Antibody mutations against an Actinomycetes sugar phosphate isomerase/epimerase

A loop proline, touched by both chains of an antibody Fv, marks this site on an Actinomycetes sugar phosphate isomerase/epimerase. Acidic side chains and other prolines surround it. All structures and binding outcomes here are computed predictions, not laboratory measurements.

Target sequence: MSHKNSQVKPPLNRRVLTIGIRADAFAPEDLPPEFATVEELAAQMDRAWPALQAAGIDGEQCRIGLDPDEAEAELRRRFDGHSFGVALIGGGIRNVPENTVLFERIVNVLIDLQPGIRLSFNTHPSNALEALQRWLDR

Starting Fv: VH: QVQLQQSGPRLVRPSQTLSLTCAISGDSVSSSYARWNWIRQSPSRGLEWLGYTYYFSRWNNDYAVSVKSRITVNPDTSRNQFTLQLNSVTPEDTALYYCARLNPYILLLYWGQGTLVTVSS VL: QSALTQPASVSGSPGQSITISCTGTSSDKVDLDFLSWYQQHPDKAPKVLLYYVSNRVSGVSSRFSGSKSGNTASLTISGLQAEDQADYHCSSRVSGYSLVFGGGTKLTVL

The two are predicted to dock like this:
Amino acid sequence: MSHKNSQVKPPLNRRVLTIGIRADAFAPEDLPPEFATVEELAAQMDRAWPALQAAGIDGEQCRIGLDPDEAEAELRRRFDGHSFGVALIGGGIRNVPENTVLFERIVNVLIDLQPGIRLSFNTHPSNALEALQRWLDR
Amino acid sequence: QVQLQQSGPRLVRPSQTLSLTCAISGDSVSSSYARWNWIRQSPSRGLEWLGYTYYFSRWNNDYAVSVKSRITVNPDTSRNQFTLQLNSVTPEDTALYYCARLNPYILLLYWGQGTLVTVSS
Amino acid sequence: QSALTQPASVSGSPGQSITISCTGTSSDKVDLDFLSWYQQHPDKAPKVLLYYVSNRVSGVSSRFSGSKSGNTASLTISGLQAEDQADYHCSSRVSGYSLVFGGGTKLTVL
């Protein structure tokens, strides 16, 4: 289901920035529980991007650590010379209470860097395309 | 690998303080992504969450309403452990006590071995 | 009263599917989106099976699945085996990040 009937403005362009925690930022005991190792998570993340590209998504991945200051620096670097219409913020950021300050920083940095950027949220790496299409199919 | 090892007395008299210790290996008690919990189990009440301590900028606690006036959960960074203190116990506090690590996905993946505590004269 | 209600017992025969329910009460602000399921064999600590309603923890058999509809979460065990005989507990968070457990369900494999 898309946001076709919303009065919220459509994305400024069709370029996508995906924002997720890099696999090696997790201590093994803090991994998403369906992954036994950092390497399994990294492999899943590495597979997810080509799948999005194959489905016609144009854009970039932004892999961040858990520190809000480092995340801000990485986001600013990605926007240097680039613009994005939609930012996808991963569930490891949004759905983990311990990451609330990180999430807050990311949202406010995106607002500063790209006023009018649409924010999209997936609940699992496998439904990232569906999440992006809610905005891109407008 | 994270392991939790419990210790403490198994018999406590009414009105005294129940004290249990949970030693941590394979992680730090000050990890900002862990909450260190005490949970008890009895035939009449099943599993009952009691409270946790965690470090985020400073040490923080949260406790179940049913025990909030009597409970303290404290970290010990020098020994890499955390403790339960439950004051003014009655026979209704007789239970199997567990320590457990709550991860960022609201899951208790790592549990101690359990300590059966009997409160009686 | 627990904020999560489970049946006291369920039973099934080897090879069958069974479902265990876990229902939240509206007055307790339990957030079922964070519901997890634990399996507990006699004299053992609980072991987590599922989190966020339906996500399997690494190493957990695909015979275990979870779903949610309205204010009820369900654990389904397909292809029931003798070793599935255990107590099953649902758990979630309540307002203020407190945890709550259901009363537990004893599964008997006949």
């Amino acid at each position: 289901m898309s946001h076709k009937n919303s009065q919220v403005k459509p994305p400024l362009n069709r370029r996508v920035l995906t924002i997720g925690i890099r696999a090696d930022a997790f201590a093994p005991e803090d991994l998403p529980p369906e992954f036994a190792t950092v390497e399994e998570l990294a492999a899943q993340m590495d597979r997810a991007w080509p799948a999005l590209q194959a489905a016609g998504i144009d854009g970039e991945q932004c892999r961040i650590g858990l520190d809000p200051d480092e995340a801000e620096a990485e986001l600013r670097r990605r926007f240097d010379g680039h613009s994005f219409g939609v930012a996808l913020i991963g569930g490891g950021i949004r759905n983990v209470p311990e990451n609330t300050v990180l999430f807050e920083r990311i949202v406010n940095v995106l607002i500063d860097l790209q006023p009018g950027i649409r924010l999209s949220f997936n609940t699992h790496p496998s439904n990232a395309l569906e999440a992006l299409q809610r905005w891109l199919d407008r | 690998q994270v392991q939790l090892q419990q210790s403490g007395p198994r018999l406590v008299r009414p009105s005294q303080t129940l004290s249990l210790t949970c030693a941590i290996s394979g992680d730090s008690v000050s990890s900002s992504y862990a909450r260190w919990n005490w949970i008890r189990q009895s035939p009449s009440r099943g599993l009952e969450w009691l409270g946790y301590t965690y470090y985020f900028s400073r040490w923080n606690n949260d406790y179940a309403v049913s025990v909030k006036s009597r409970i303290t959960v404290n970290p010990d960074t020098s020994r890499n452990q955390f403790t339960l203190q439950l004051n003014s116990v009655t026979p209704e506090d007789t239970a199997l006590y567990y320590c457990a690590r709550l991860n960022p996905y609201i899951l208790l993946l790592y549990w101690g071995q359990g300590t059966l505590v009997t409160v009686s004269s | 009263q627990s904020a999560l209600t489970q049946p006291a017992s369920v039973s099934g025969s080897p090879g069958q599917s069974i479902t265990i329910s876990c229902t939240g009460t509206s007055s307790d602000k339990v957030d079922l989106d964070f519901l997890s399921w634990y399996q507990q064999h006699p004299d053992k600590a609980p072991k987590v099976l599922l989190y966020y309603v339906s996500n399997r923890v690494s190493g957990v058999s695909s015979r275990f699945s979870g779903s949610k509809s309205g204010n009820t979460a369900s654990l389904t065990i397909s292809g029931l085996q003798a070793e599935d005989q255990a107590d099953y507990h649902c758990s979630s968070r309540v307002s203020g990040y407190s945890l709550v457990f259901g009363g537990g369900t004893k599964l008997t494999v006949l």

Antibody residues are marked VH or VL, and unmarked residues belong to the target. Numbering runs sequentially along each chain and follows no antibody scheme. Each round mutates the parent sequence, meaning the best design so far.

Round 1. Q: VH N103 grazes target P33, and VH I106, also in CDR-H3, has no stable target contact. Does VH N103K/I106F affect binding? A: It seems to: predicted binding weakens sharply, and the parent sequence stays. The variant has no reliable bound structure. The larger side chains may disturb the loop, but neither can be blamed alone.

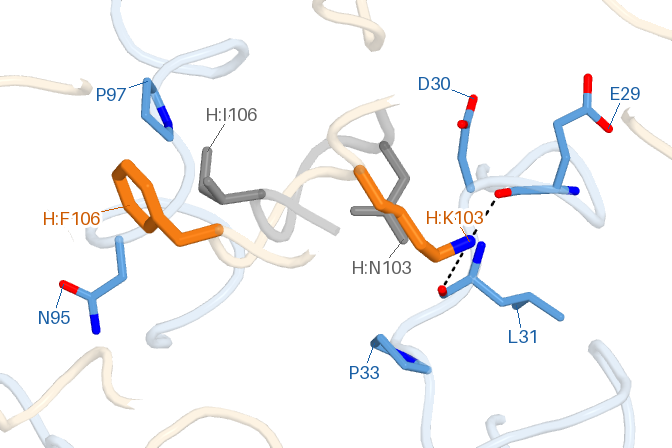
VH N103K/I106F near target D30, P33 and P97, with old side chains gray, new ones orange and target residues blue. In every panel, a dashed line is a polar contact in that particular model; a bond that most other predictions lack is treated as absent in the text.

Round 2. Q: VH F56 in CDR-H2 brushes E98. VL S58 in CDR-L2 shares a backbone hydrogen bond with P33 and lies against E34, F35 and A36. Is VH F56W/VL S58T bad news for binding? A: Yes, predicted binding suffers badly, and both mutations are dropped. The Fv cannot be placed with confidence. Threonine's extra methyl may crowd a close backbone contact, or tryptophan may be too bulky.

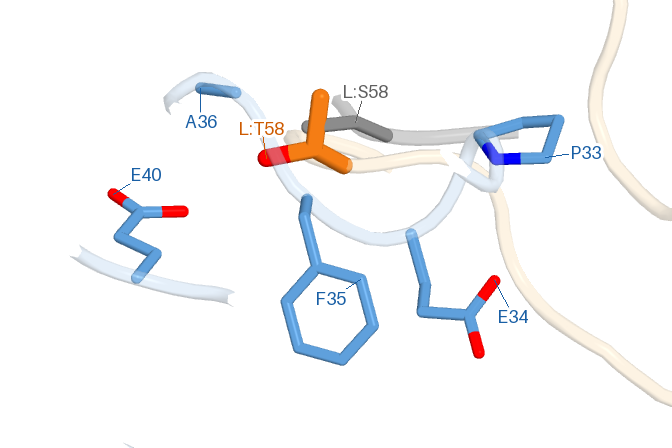
VL S58T beside target P33, E34, F35 and A36.

Round 3. Q: VH Y33 in CDR-H1 touches D30, L66, E98 and N99, hydrogen bonding to the last. VL F34 in CDR-L1 has no lasting target contact. Is VH Y33L/VL F34S better, worse or the same as the parent sequence? A: Much worse in the prediction, so it is set aside. No dependable complex emerges. Leucine lacks tyrosine's reach and polar tip, a plausible cause, though the VL mutation may contribute.

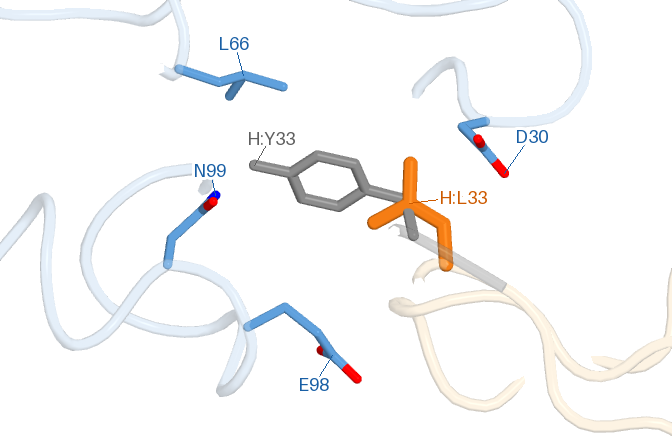
VH Y33L among target D30, L66, E98 and N99.

Round 4. Q: VH Y105 in CDR-H3 rests on P32 and P33, and VL Y97 in CDR-L3 on P97. Does VH Y105L/VL Y97F bind more tightly than the parent sequence? A: No, it is predicted to bind about as tightly and is not adopted. VH L105 keeps only P32, while VH L109 picks up P33. VL Y51 gains packing against E34, and VH R101 loses its hydrogen bond to the E29 backbone. VL F97 still meets P97, suggesting that this contact needs no hydroxyl.

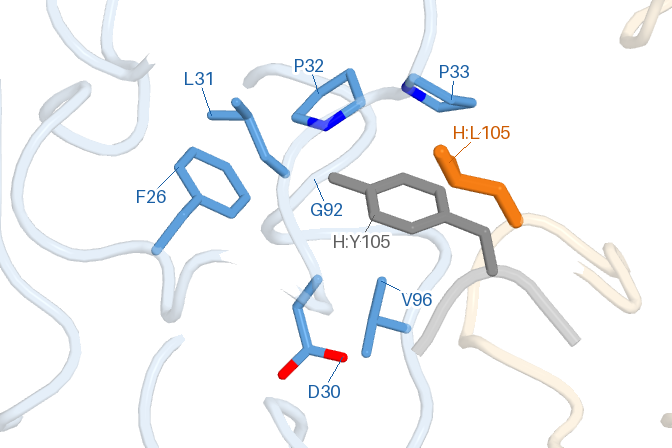
VH Y105L near target L31, P32 and P33.

Round 5. Q: VH R35 in CDR-H1 forms a salt bridge with E98, and VH Y105 covers P32 and P33. Does VH R35N/Y105F alter binding? A: It appears to: modelled binding falls steeply, and the parent sequence stands. The bound arrangement is uncertain. Short, neutral asparagine cannot replace the salt bridge, a likelier cause than the lost tyrosine hydroxyl, although the two are not separated.

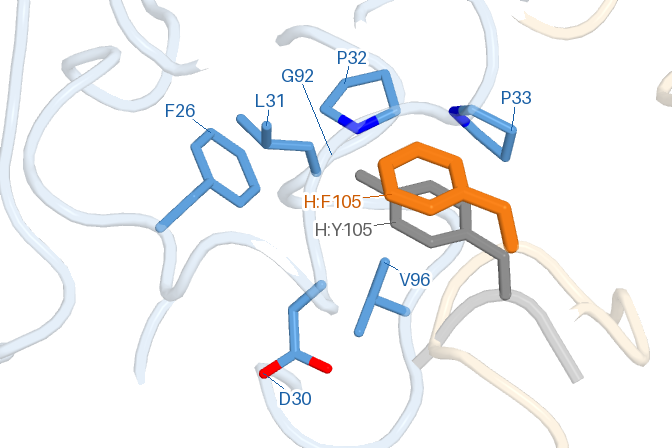
VH Y105F with target D30, L31, P32 and P33.

Round 6. Q: VH Y105, lying on P32 and P33, now changes alone. Frankly, is VH Y105L bad news for binding? A: No, the prediction is roughly neutral, and the parent sequence keeps tyrosine. Leucine holds P32 while VH L109 again meets P33. Nonpolar contact with these prolines apparently serves without an aromatic ring at this position.

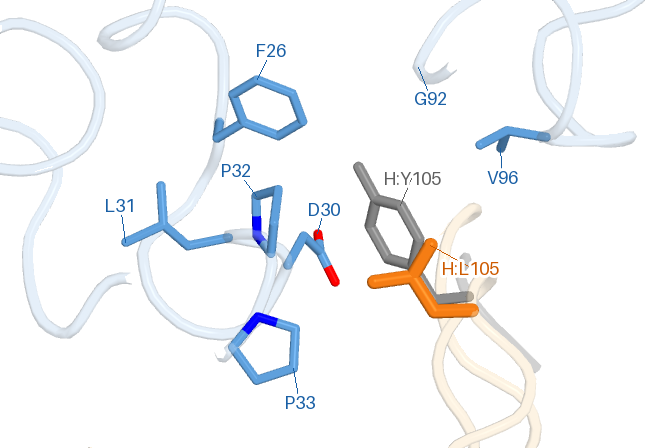
VH Y105L alongside target F26, P32 and P33.

Round 7. Q: VH P104 in CDR-H3 sits against V96. Is VH P104L better, worse or the same for binding? A: Worse, as computed, so proline stays. No trustworthy complex is available to explain the loss. Leucine's branched shape may fit this spot poorly.

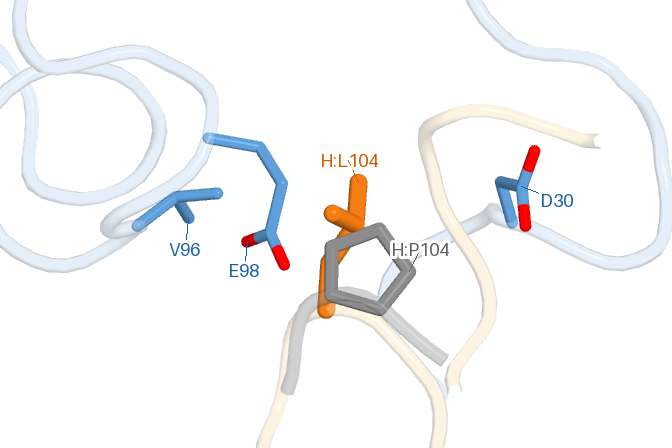
VH P104L near target D30, V96 and E98.

Round 8. Q: VH F56 only skims E98. Does VH F56N bind more tightly than the parent sequence? A: No, expected binding is about equal, and the mutation is not kept. Asparagine makes no persistent target contact, so the ring seems to contribute little in this parent sequence.

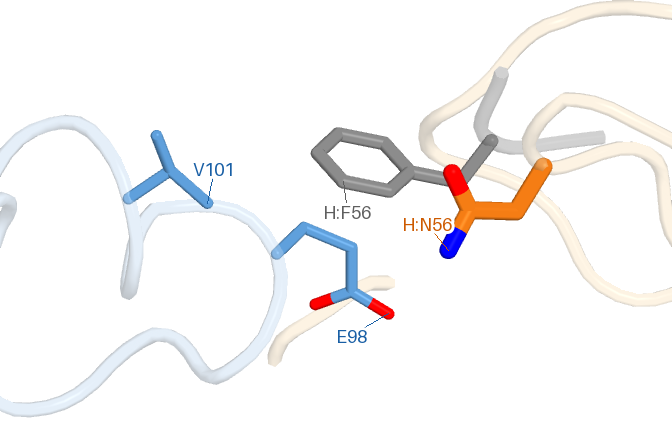
VH F56N near target E98 and V101.

Round 9. Q: VH Y33 contacts D30, L66, E98 and N99, while VH F56 grazes E98. Does VH Y33R/F56D affect binding? A: It doesn't appear to in the prediction, and the parent sequence remains. VH R33 touches only D30, VH D56 has no stable contact, and VH P104 leaves V96. Meanwhile VL F34 meets P97, VL Y52 meets N95, and VL Y97 hydrogen bonds to the E98 backbone. These gains, with a positive charge near an acidic surface, may offset the losses.

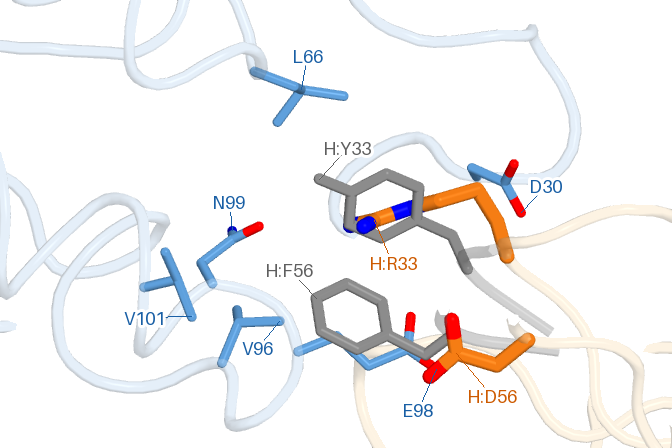
VH Y33R/F56D among target D30, L66, E98 and N99.

Round 10. Q: VH S32 in CDR-H1 scarcely reaches E98, and VH P104 rests on V96. Is VH S32R/P104M bad news for binding? A: No, good news: predicted binding rises greatly, and this becomes the parent sequence. VH R32 lies against E98 and hydrogen bonds to its backbone and to N99. VH M104 touches D30 as well as V96. New packing also joins VH Y105 to L31, VH L109 to P33 and VL Y51 to E34. Arginine probably supplies reach that serine lacks, and flexible, unbranched methionine may fit where leucine does not. The credit belongs to the pair.

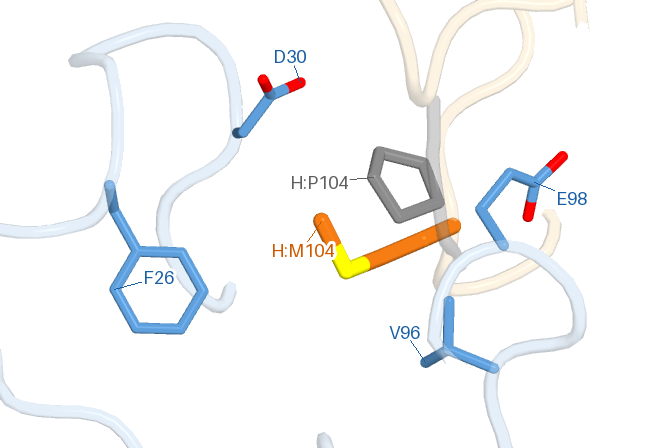
VH P104M among target F26, D30, V96 and E98.

Round 11. Q: VL N55 in CDR-L2 hydrogen bonds to H124. Is VL N55I better, worse or the same as the parent sequence? A: Better, by prediction, and it is carried forward. Isoleucine nestles against E34, H124 and P125, while neighbouring VL S54 takes over hydrogen bonding to H124. The gain likely comes from broader packing while the histidine still has a polar partner.

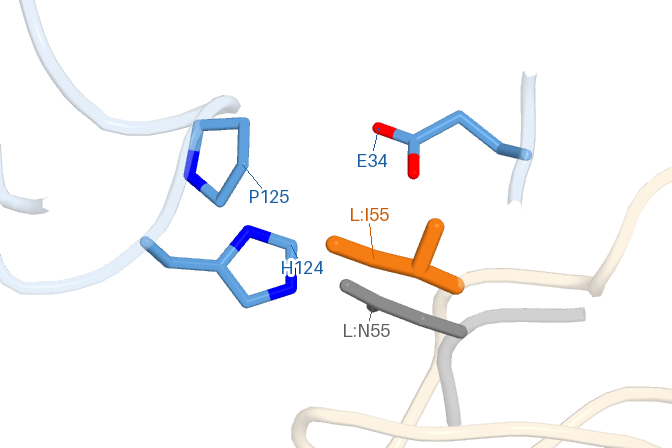
VL N55I beside target E34, H124 and P125.

Round 12. Q: VH F56 now leans on E98. VH R101 in CDR-H3 forms a salt bridge with D30, touches E29 and hydrogen bonds to the E29 backbone. Does VH F56M/R101L bind more tightly than the parent sequence? A: No, less tightly in the model, so it is dropped. VH M56 reaches P97 and E98, but VH L101 holds no target residue. VH V2 also loses E29, VH L109 loses P33 and VL S58 loses F35. Removing arginine's charge and hydrogen bonding from this acidic patch is the likelier cause, though it is not tested alone.

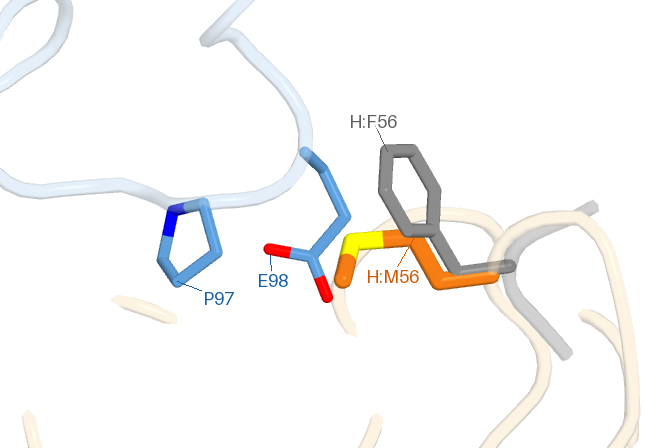
VH F56M beside target P97 and E98.

Round 13. Q: VH R32 lies on E98 and hydrogen bonds to its backbone and to N99, while VH Y54 in CDR-H2 brushes E98. Does VH R32H/Y54N change binding? A: It seems to: computed binding weakens, and neither mutation is kept. VH H32 only grazes E98, and VH N54 has no lasting contact. VL S54 loses its bond to H124, and VL I55 leaves P125. Histidine is probably too short to reproduce arginine's bonds, though losing the tyrosine may matter too.

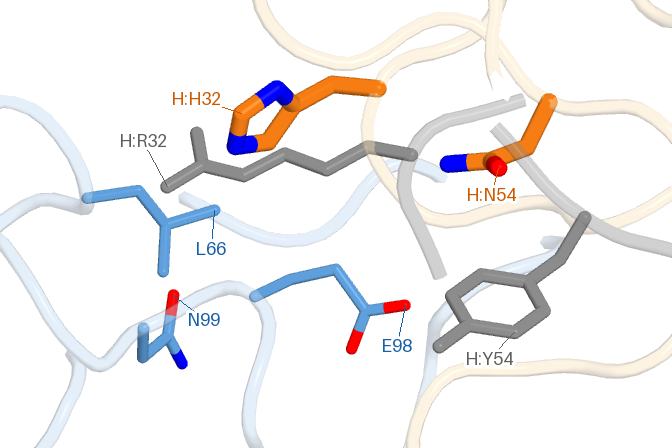
VH R32H/Y54N near target L66, E98 and N99.

Round 14. Q: VH D27 in CDR-H1 touches E29 despite their like charges. VH Y33 now spans D30, L66, V96, E98 and N99, still hydrogen bonding to N99. Is VH D27L/Y33S bad news for binding? A: Yes, predicted binding suffers heavily, and the parent sequence stays. VH L27 still touches E29, but VH S33 merely skims D30 and E98. VH V2 loses E29, VL S54 loses its H124 bond and VL S58 loses F35. Serine likely leaves a gap that outweighs any relief of charge repulsion.

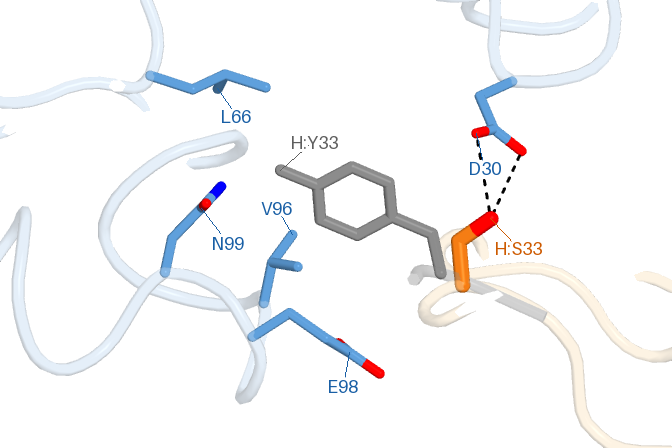
VH Y33S among target D30, L66, V96, E98 and N99.

Round 15. Q: VH L107 in CDR-H3 contacts P33, and VL S54 in CDR-L2 hydrogen bonds to H124. Is VH L107V/VL S54T better, worse or the same as the parent sequence? A: Better in the prediction, and both mutations are kept. Each new residue preserves the old contact. VH F56 gains P97, while VH Y105 loses a hydrogen bond to the D30 backbone. These contacts do not clearly explain the gain, though the two beta-branched side chains may steady their loops.

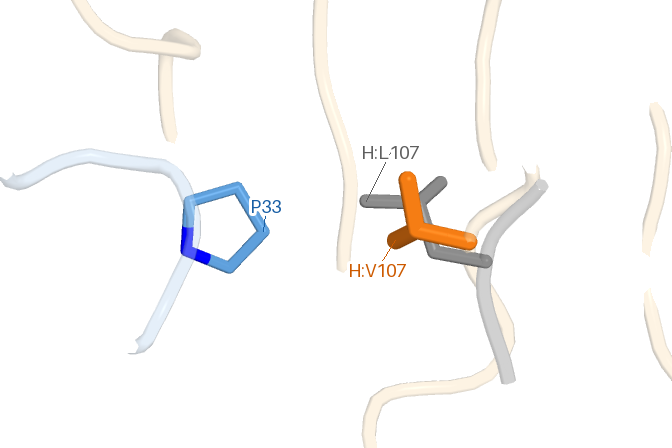
VH L107V beside target P33.

The best design overall comes from round 15. It carries VH S32R/P104M/L107V and VL S54T/N55I, has a confidently modelled interface, and is predicted to bind far better than the starting Fv.

Final Fv: VH: QVQLQQSGPRLVRPSQTLSLTCAISGDSVSSRYARWNWIRQSPSRGLEWLGYTYYFSRWNNDYAVSVKSRITVNPDTSRNQFTLQLNSVTPEDTALYYCARLNMYIVLLYWGQGTLVTVSS VL: QSALTQPASVSGSPGQSITISCTGTSSDKVDLDFLSWYQQHPDKAPKVLLYYVTIRVSGVSSRFSGSKSGNTASLTISGLQAEDQADYHCSSRVSGYSLVFGGGTKLTVL

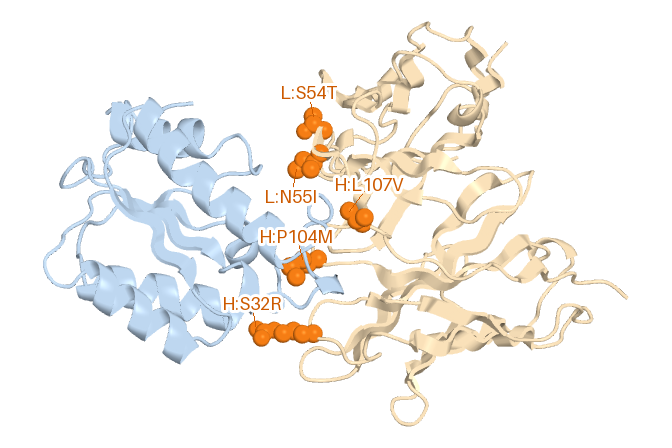
The whole final complex, with the target pale blue, the Fv pale orange and side chains that differ from the start as orange spheres.

Against this target, the predictions favor long, positive side chains facing the acidic patches: VH R101 at E29 and D30, VH R35 at E98, and VH R32 at the E98 backbone and N99. VH position 33 seems to want a large side chain with a polar tip. Tyrosine spans both patches there, and arginine is tolerated alongside VH F56D.

Around the prolines and V96, the predictions favor nonpolar packing. The clearest case is VL I55 against H124 and P125, with a hydroxyl at VL position 54 bonding to the histidine. VH M104 against F26, D30 and V96, and VH V107 against P33, each belong to a favorable pair of mutations. Framework residue VL Y51 and the small VL S58 hold the stretch from P33 to A36. There is latitude at VH position 105 for leucine, VH position 56 for asparagine and VL position 97 for phenylalanine.

The predictions argue against leucine at VH position 104. On the less certain evidence of paired mutations, they also argue against replacing the three arginines with shorter residues, placing leucine or serine at VH position 33, and adding bulk at VH positions 56, 103 and 106 or VL position 58.